Engineer: The target is S-adenosylmethionine decarboxylase from Actinomycetes. Its site combines helices, loops and an adjoining strand.

The target sequence is MGDRVNDFDFTGTHVLCDISAVAPELIENDDHVLKAVLRGIEASGATLCGTQSKKFEPLGVTAVFVLSESHVSVHTYPERCSLFVDAFTCGTTCDPERIVHEVLRALGPCETRTSVIHRGTPARSLTSVVGAL

The starting nanobody is EVKLVESGGGLVQPGGSLRLSCAASGRISSNSSMGWYRQTPGKQRDLVAGITIDGENVYGDSVKGRFTISRDNTKNTVYLQMNSLKPEDTAVYYCAASAEEDSSLNRKIYWGQGTQVTVSS

This is the structural model for those sequences.
């Protein structure tokens, strides 16, 4: 596998979490959830590149966090005591479940439904790929 | 098995105080969030107060400044101190906790049996 091997792992893990029965005061427009996402990104090993958010009237926020490895998005519905979190990281070195876990740590009693989707194609030796083609 | 047992409800005059307790057992731990909800006949349960896993307290708007939630992790118990009680605080008060099911990302809310609080002169 010497220095000619390109160890690129074209894979990603996408965690989709529906959170309900949340205290609306924790997911309104006060940045509480967004701060929890930032802690989760740091804990996941991912690199934050930028953030865009929109606060809605009367309540609610949508935020997207651009990572060098992919993204996280959050959409809150305080009027329904609910929010959606999705966290996608590429490769095998980051843990997107840590992002969702940190969000859950910032919430009171709640109910969740989570899906984990594995995407892409596992890495293979570039030398092996060239030989097979 | 998760079990939540409330106590401390009762009849009190307006302006009075009560302290509710909720003892938790089973898979409820210091890593579980806990809180109090209340329900009047014909309505959904509303948040009264909650404690996040990170230890932050949350209150419903109608009880801010009058109610205080606290937690004793060594006894796995959550408390609700209710001061300056009003007739509109009359409700069944339910303890709630969320615990992990089959992963740290899948949580379910568990409810106590409820304790009646009646505020009337």
């Amino acid at each position: 596998m010497g220095d000619r091997v390109n160890d690129f792992d074209f894979t990603g893990t996408h965690v989709l979490c529906d959170i309900s029965a949340v205290a609306p005061e924790l997911i309104e427009n006060d940045d509480h959830v967004l701060k929890a996402v930032l802690r989760g990104i740091e804990a996941s090993g991912a690199t934050l590149c930028g953030t865009q958010s929109k606060k809605f009237e009367p309540l609610g926020v949508t935020a997207v966090f651009v990572l060098s490895e992919s993204h996280v998005s959050v959409h809150t519905y305080p009027e329904r005591c609910s929010l959606f979190v999705d966290a996608f990281t590429c490769g095998t070195t980051c843990d997107p479940e840590r992002i969702v876990h940190e969000v859950l740590r910032a919430l009171g009693p709640c109910e969740t439904r989570t899906s984990v989707i594995h995407r892409g194609t596992p890495a293979r030796s570039l030398t092996s790929v060239v030989g097979a083609l | 098995e998760v079990k939540l047992v409330e106590s401390g409800g009762g009849l009190v005059q307006p302006g009075g105080s009560l302290r509710l307790s909720c003892a938790a057992s089973g898979r409820i731990s210091s890593n579980s969030s806990m809180g109090w909800y209340r329900q009047t006949p014909g309505k959904q349960r509303d948040l009264v107060a909650g404690i996040t896993i990170d230890g932050e307290n949350v209150y419903g708007d109608s009880v801010k400044g009058r109610f205080t939630i606290s937690r004793d992790n060594t006894k796995n118990t959550v408390y609700l101190q209710m001061n300056s009680l009003k007739p509109e605080d009359t409700a069944v008060y339910y303890c709630a906790a969320s615990a992990e099911e089959d992963s740290s990302l899948n949580r379910k809310i568990y409810w106590g049996q409820g304790t009646q609080v009646t505020v009337s002169s």

How do they meet?

Analyst: All structures and outcomes here are computed predictions, untested by experiment. Numbering is sequential along each chain, with no antibody scheme. The binder's CDR2 sits against target Arg105, CDR1 meets the loop at Gly108 and Pro109, and CDR3 follows the strand through Thr112 and Thr114. Each variant mutates the best binder so far, called the template, and is compared with it.

Engineer: Ile53Val + Lys108Phe: good idea or bad idea for binding?

Analyst: Bad idea; predicted binding drops sharply. In the template, binder Ile53 rests against target Arg105, their backbones hydrogen-bonded, while binder Lys108 grazes target Cys110 and Glu111. The variant cannot be placed reliably, so contacts don't explain the loss, and neither mutation can be blamed alone.

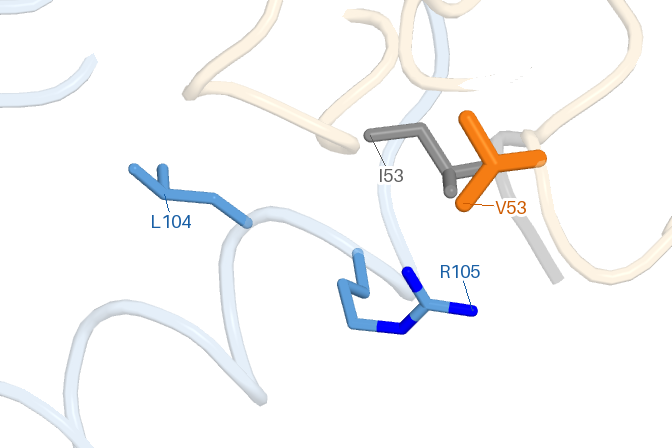
Ile53Val overlaid on the template's pose, with the old side chain gray, the new one orange, and target Leu104 and Arg105 blue. Throughout, dashed lines are the polar contacts of just the one model drawn; only those that persist from model to model count as bonds in the text.

Engineer: Assess whether Ile53Ala damages binding.

Analyst: It doesn't; predicted binding improves. Alanine keeps the packing and backbone bond with target Arg105, so isoleucine's bulk seems unnecessary. Neighboring binder Asp54 loses its salt bridge to that arginine but also escapes the like charge of target Glu102, which may help. Binder Ser98 slips off target Pro109. This becomes the template.

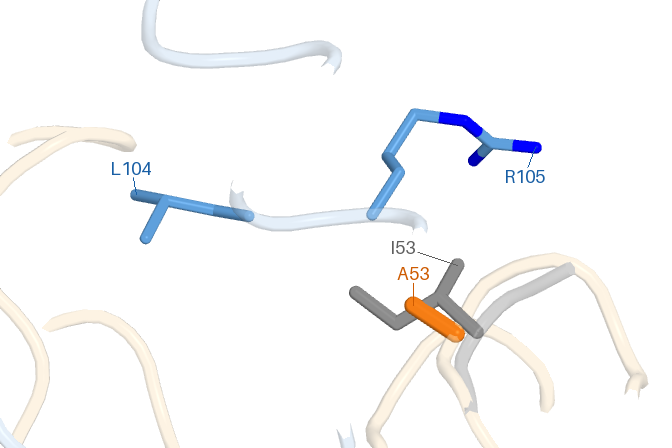
Ile53Ala beside target Leu104 and Arg105.

Engineer: Describe the change in predicted affinity from Ser33Pro + Glu56Tyr.

Analyst: Predicted affinity rises, and both mutations carry forward. Binder Pro33 gives up serine's hydrogen bond to the target Gly108 backbone but still nestles against Gly108 and Pro109. In CDR2, Glu56 only brushes target His32, whereas tyrosine lies against both His32 and Leu26. Binder Ser98 also regains target Pro109. The aromatic ring plausibly covers nonpolar surface while proline stiffens CDR1, though their contributions aren't separated.

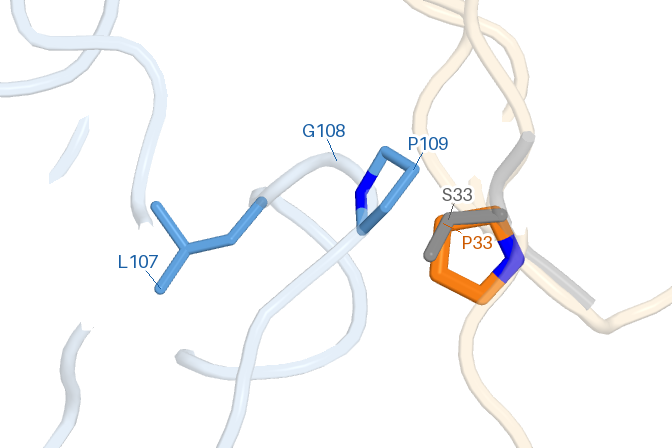
Ser33Pro with target Leu107, Gly108 and Pro109.

Engineer: Is Pro33Met a good idea or a bad one?

Analyst: A bad one; modelled binding drops, so proline stays. Methionine keeps target Gly108 and Pro109 and reaches Leu107, while binder Asn31 gains a hydrogen bond to target Arg105. Those additions don't explain the decline. Perhaps a flexible side chain costs more to hold in place than proline's ring.

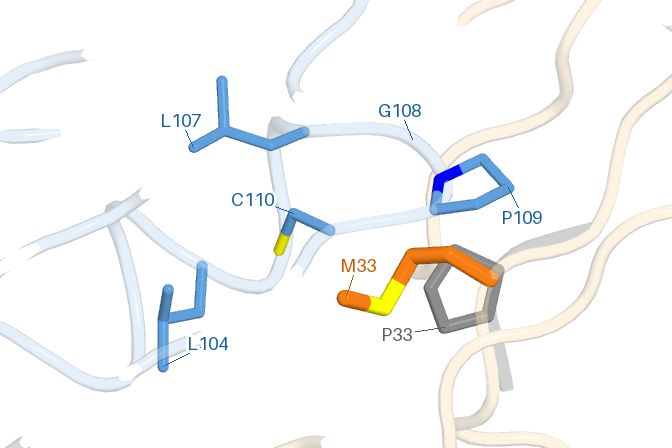
Pro33Met with target Leu104 and Leu107 through Cys110.

Engineer: Does Ala96Val + Ser98Val damage binding?

Analyst: It doesn't; computed binding is stable. Both CDR3 positions touch target Pro109 before and after, but valine cannot make serine's hydrogen bond to the target Cys110 backbone. Binder Ile109 gains a backbone hydrogen bond to target Glu111, and binder Thr52 shifts from target Leu107 to Gly108. These trades may cancel, and the template stands.

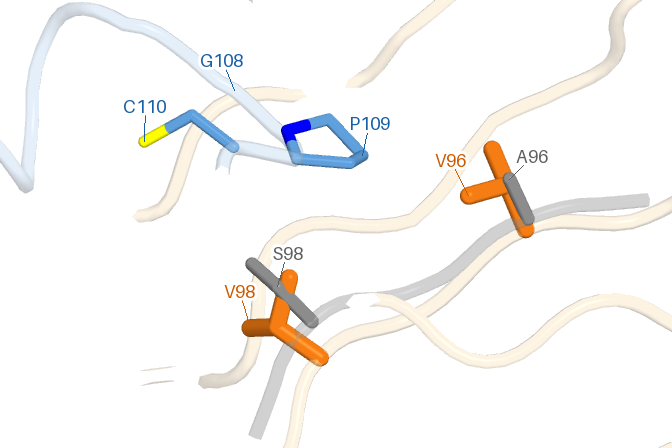
Ala96Val + Ser98Val near target Gly108, Pro109 and Cys110.

Engineer: How does predicted affinity respond to Leu105Val + Arg107Thr?

Analyst: Predicted affinity holds steady, and neither is kept. Valine retains leucine's contacts with target Glu97, Val100 and Thr114 but loses His101, which binder Ser104 picks up. Threonine gives up arginine's packing against target Leu104 and Thr112 and hydrogen-bonds to the Cys110 backbone. The backbone bonds to the target strand survive, which may be why shorter side chains are tolerated.

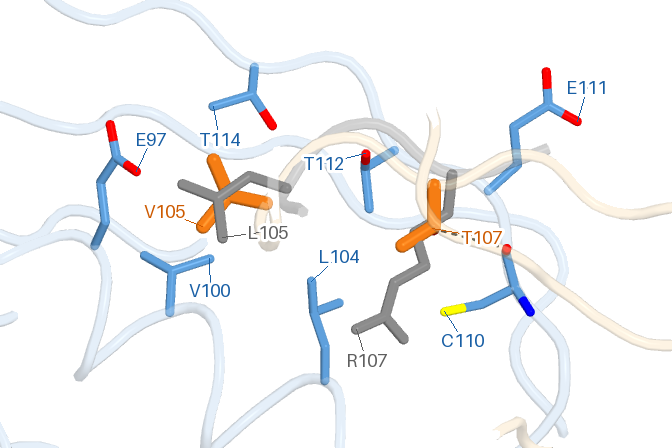
Leu105Val + Arg107Thr among target Glu97, Val100, Leu104, Cys110, Thr112 and Thr114.

Engineer: Gly35Asp + Asp54Ile: good or bad for binding?

Analyst: Bad; expected binding falls steeply, no dependable pose emerges, and the pair is dropped. Binder Gly35 skims target Pro109, so aspartate might crowd a charge against a nonpolar ring. Binder Asp54 forms a salt bridge with target Arg39, which isoleucine cannot do. Either change could be responsible.

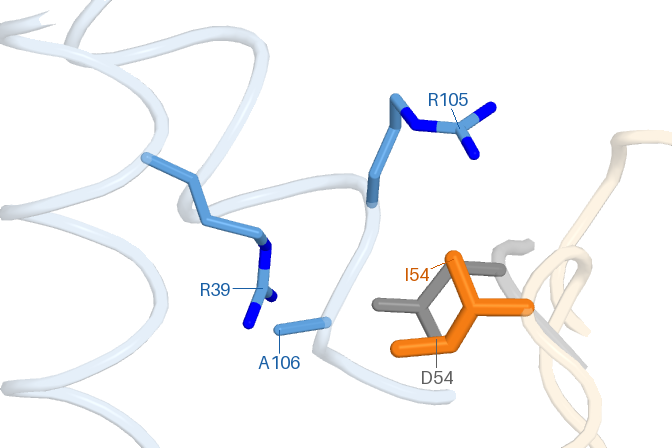
Asp54Ile overlaid on the template's pose, with target Arg39, Arg105 and Ala106.

Engineer: Assess whether Arg107Lys + Ile109Met harms binding.

Analyst: It doesn't; predicted binding is about the same. Lysine preserves the charge, the contact with target Leu104 and the backbone bonds to Thr112, though it loses packing on that threonine. Methionine keeps isoleucine's contacts with target Pro109 and Glu111, adding Cys110 and a backbone hydrogen bond to Glu111. These conservative swaps don't displace the template.

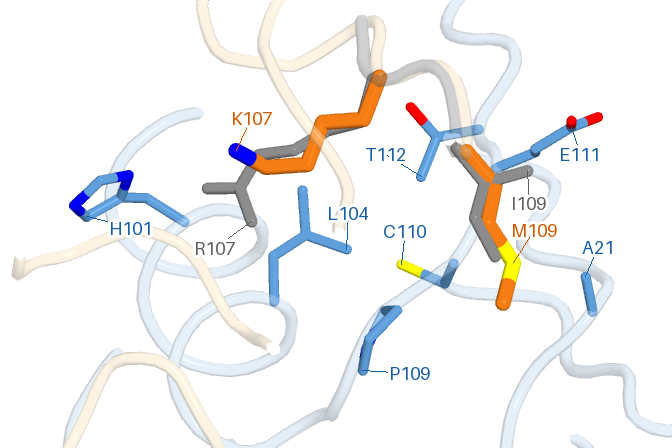
Arg107Lys + Ile109Met with target Leu104 and Pro109 through Thr112.

Engineer: Describe what Lys108His does to predicted affinity.

Analyst: Predicted affinity stays level, so lysine remains. Histidine turns a glancing contact with target Glu111 into packing and a hydrogen bond, and binder Ile109 gains a backbone bond to the same glutamate. New polar bonds may do little more than replace bonds to water.

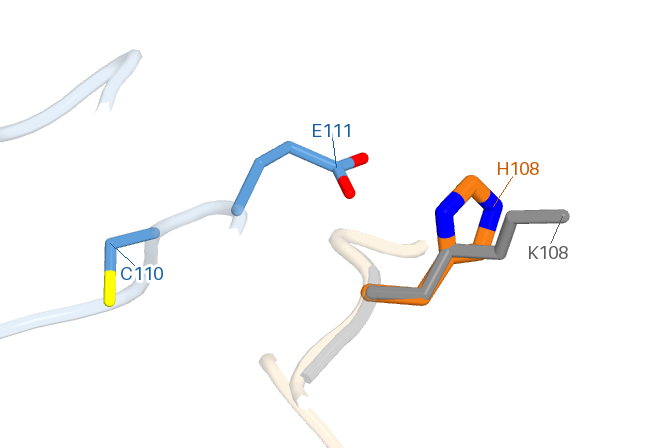
Lys108His beside target Cys110 and Glu111.

Engineer: Glu100Tyr: good idea or bad?

Analyst: Neither, really; modelled binding holds steady. Binder Glu100 hardly reaches target His101, while tyrosine settles against it. Binder Arg107 gains contact with target Cys110, but binder Ser98 loses its packing on target Pro109. The added ring brings no evident net benefit and isn't kept.

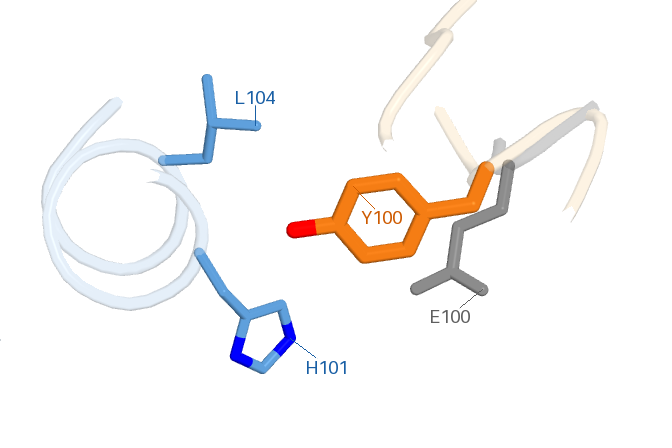
Glu100Tyr near target His101 and Leu104.

Engineer: Does Lys108Arg + Ile109Met hurt binding?

Analyst: It doesn't; computed binding is stable, and the template stays. Arginine, like lysine, only skirts target Cys110 and Glu111. Methionine again adds contact with target Cys110 and a backbone bond to Glu111, again with no apparent payoff.

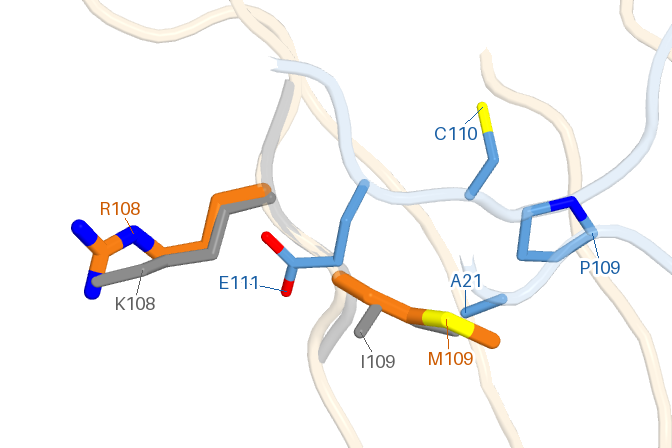
Lys108Arg + Ile109Met with target Ala21, Pro109, Cys110 and Glu111.

Engineer: What change in predicted affinity follows Val58Phe + Arg107Leu?

Analyst: Predicted affinity rises, making this the template. Binder Val58 touches only target Leu26, whereas phenylalanine also spans Ala23 and Gly108. Binder Leu107 preserves arginine's packing against target Leu104 and Thr112 and its backbone bonds, suggesting that the charge is dispensable. A ring filling nonpolar space is a plausible source of the gain, but neither mutation appears alone.

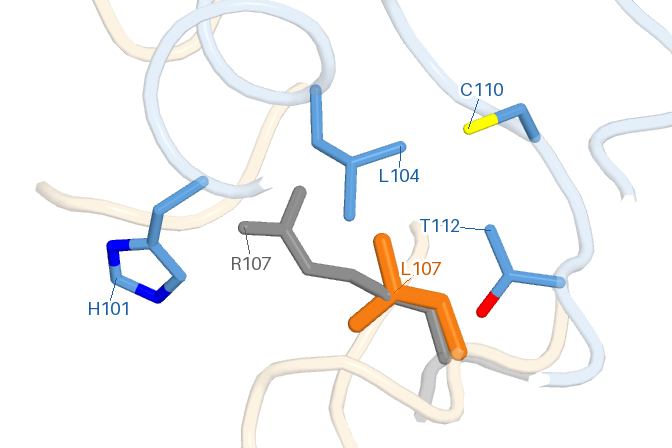
Arg107Leu among target His101, Leu104, Cys110 and Thr112.

Engineer: Is Glu100Pro + Lys108Arg good or bad for binding?

Analyst: Neither; expected binding barely moves, and the pair is left behind. In this template, binder position 100 has no lasting target contact as glutamate or proline. Binder position 108 stays at the fringe of target Cys110 and Glu111.

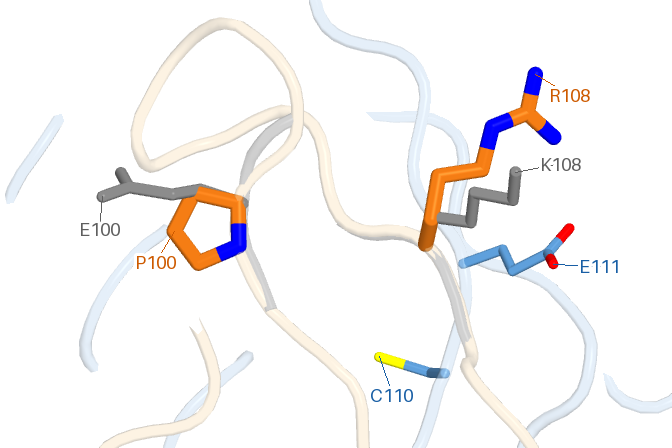
Glu100Pro + Lys108Arg with target Cys110 and Glu111.

Engineer: Assess whether Ser98Ala weakens binding.

Analyst: It doesn't; predicted binding is stable. Removing the hydroxyl trades a hydrogen bond to the target Cys110 backbone for packing against Pro109. Binder Thr52 gains target Gly108, while binder Asp61 nears the like charge of target Glu25. The exchange appears even, and serine stays.

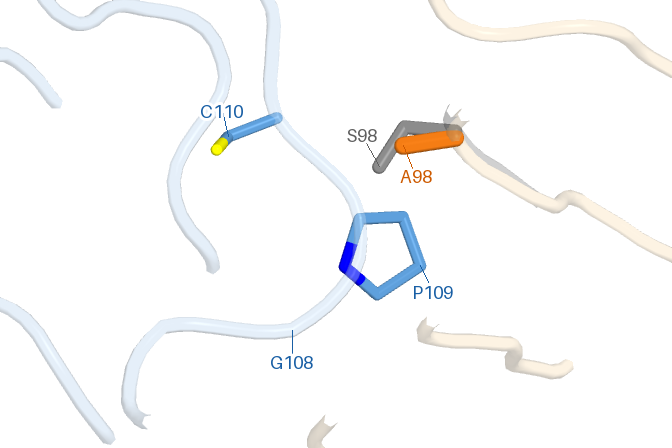
Ser98Ala beside target Gly108, Pro109 and Cys110.

Engineer: Describe the effect of Ala99Val + Lys108Arg on predicted affinity.

Analyst: Predicted affinity holds steady, leaving the template unchanged. Neither alanine nor valine at binder position 99 engages the target consistently, so the extra bulk probably has nothing to grip. Arginine again merely brushes target Cys110 and Glu111.

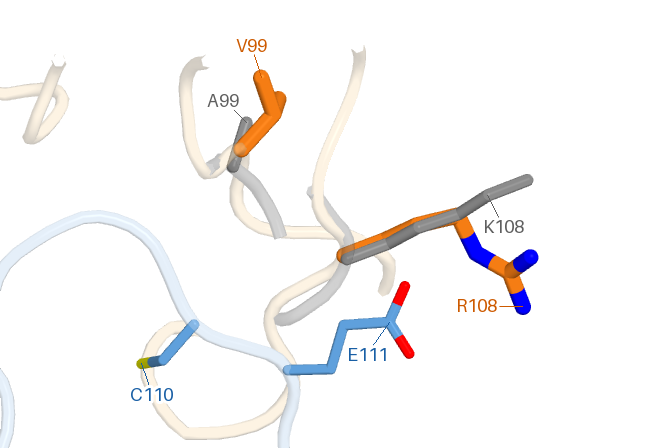
Ala99Val + Lys108Arg with target Cys110 and Glu111.

Engineer: Asp54Tyr + Ser98Lys: good idea or bad idea?

Analyst: Bad idea; modelled binding drops sharply, and the variant, lacking a trustworthy pose, is discarded. Tyrosine cannot replace aspartate's salt bridge to target Arg39. Lysine puts a long, charged chain where a small serine bonds to the target Cys110 backbone. Either or both could disrupt the fit.

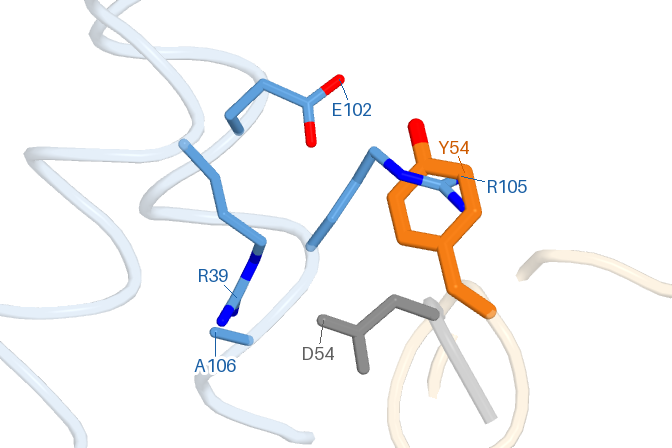
Asp54Tyr overlaid on the template's pose, with target Arg39, Glu102, Arg105 and Ala106.

Engineer: Which design is best overall?

Analyst: The one carrying Ser33Pro + Ile53Ala + Glu56Tyr + Val58Phe + Arg107Leu. It is predicted to bind far better than the start, with a confidently modelled interface.

Its sequence is EVKLVESGGGLVQPGGSLRLSCAASGRISSNSPMGWYRQTPGKQRDLVAGITADGYNFYGDSVKGRFTISRDNTKNTVYLQMNSLKPEDTAVYYCAASAEEDSSLNLKIYWGQGTQVTVSS

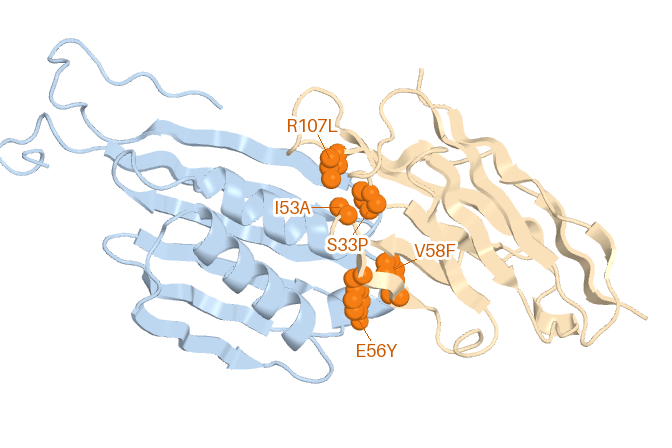
The final complex, with the target pale blue, the binder pale orange and side chains that differ from the start as orange spheres.

Engineer: What does this target want from a binder?

Analyst: The predictions favor compact residues at binder positions 33 and 53: proline against target Gly108 and Pro109, and alanine against target Arg105. They favor designs with aromatic rings at binder 56 and 58 around target Leu26, and with binder Asp54 facing target Arg39. In CDR3, binder Leu105, Asn106 and Leu107 hydrogen-bond along the target's Thr112 to Thr114 strand, while the leucines and binder Ile109 supply nonpolar packing. Much of that bonding uses backbone, and several side chains fit at binder 105, 107 and 109.

The predictions argue against methionine at binder 33 and against Ile53Val + Lys108Phe. They also caution against replacing binder Asp54 or adding charge at binder 35 or 98, although that evidence comes only from paired mutations. Extra contacts at peripheral binder positions 100 and 108 bring no predicted gain.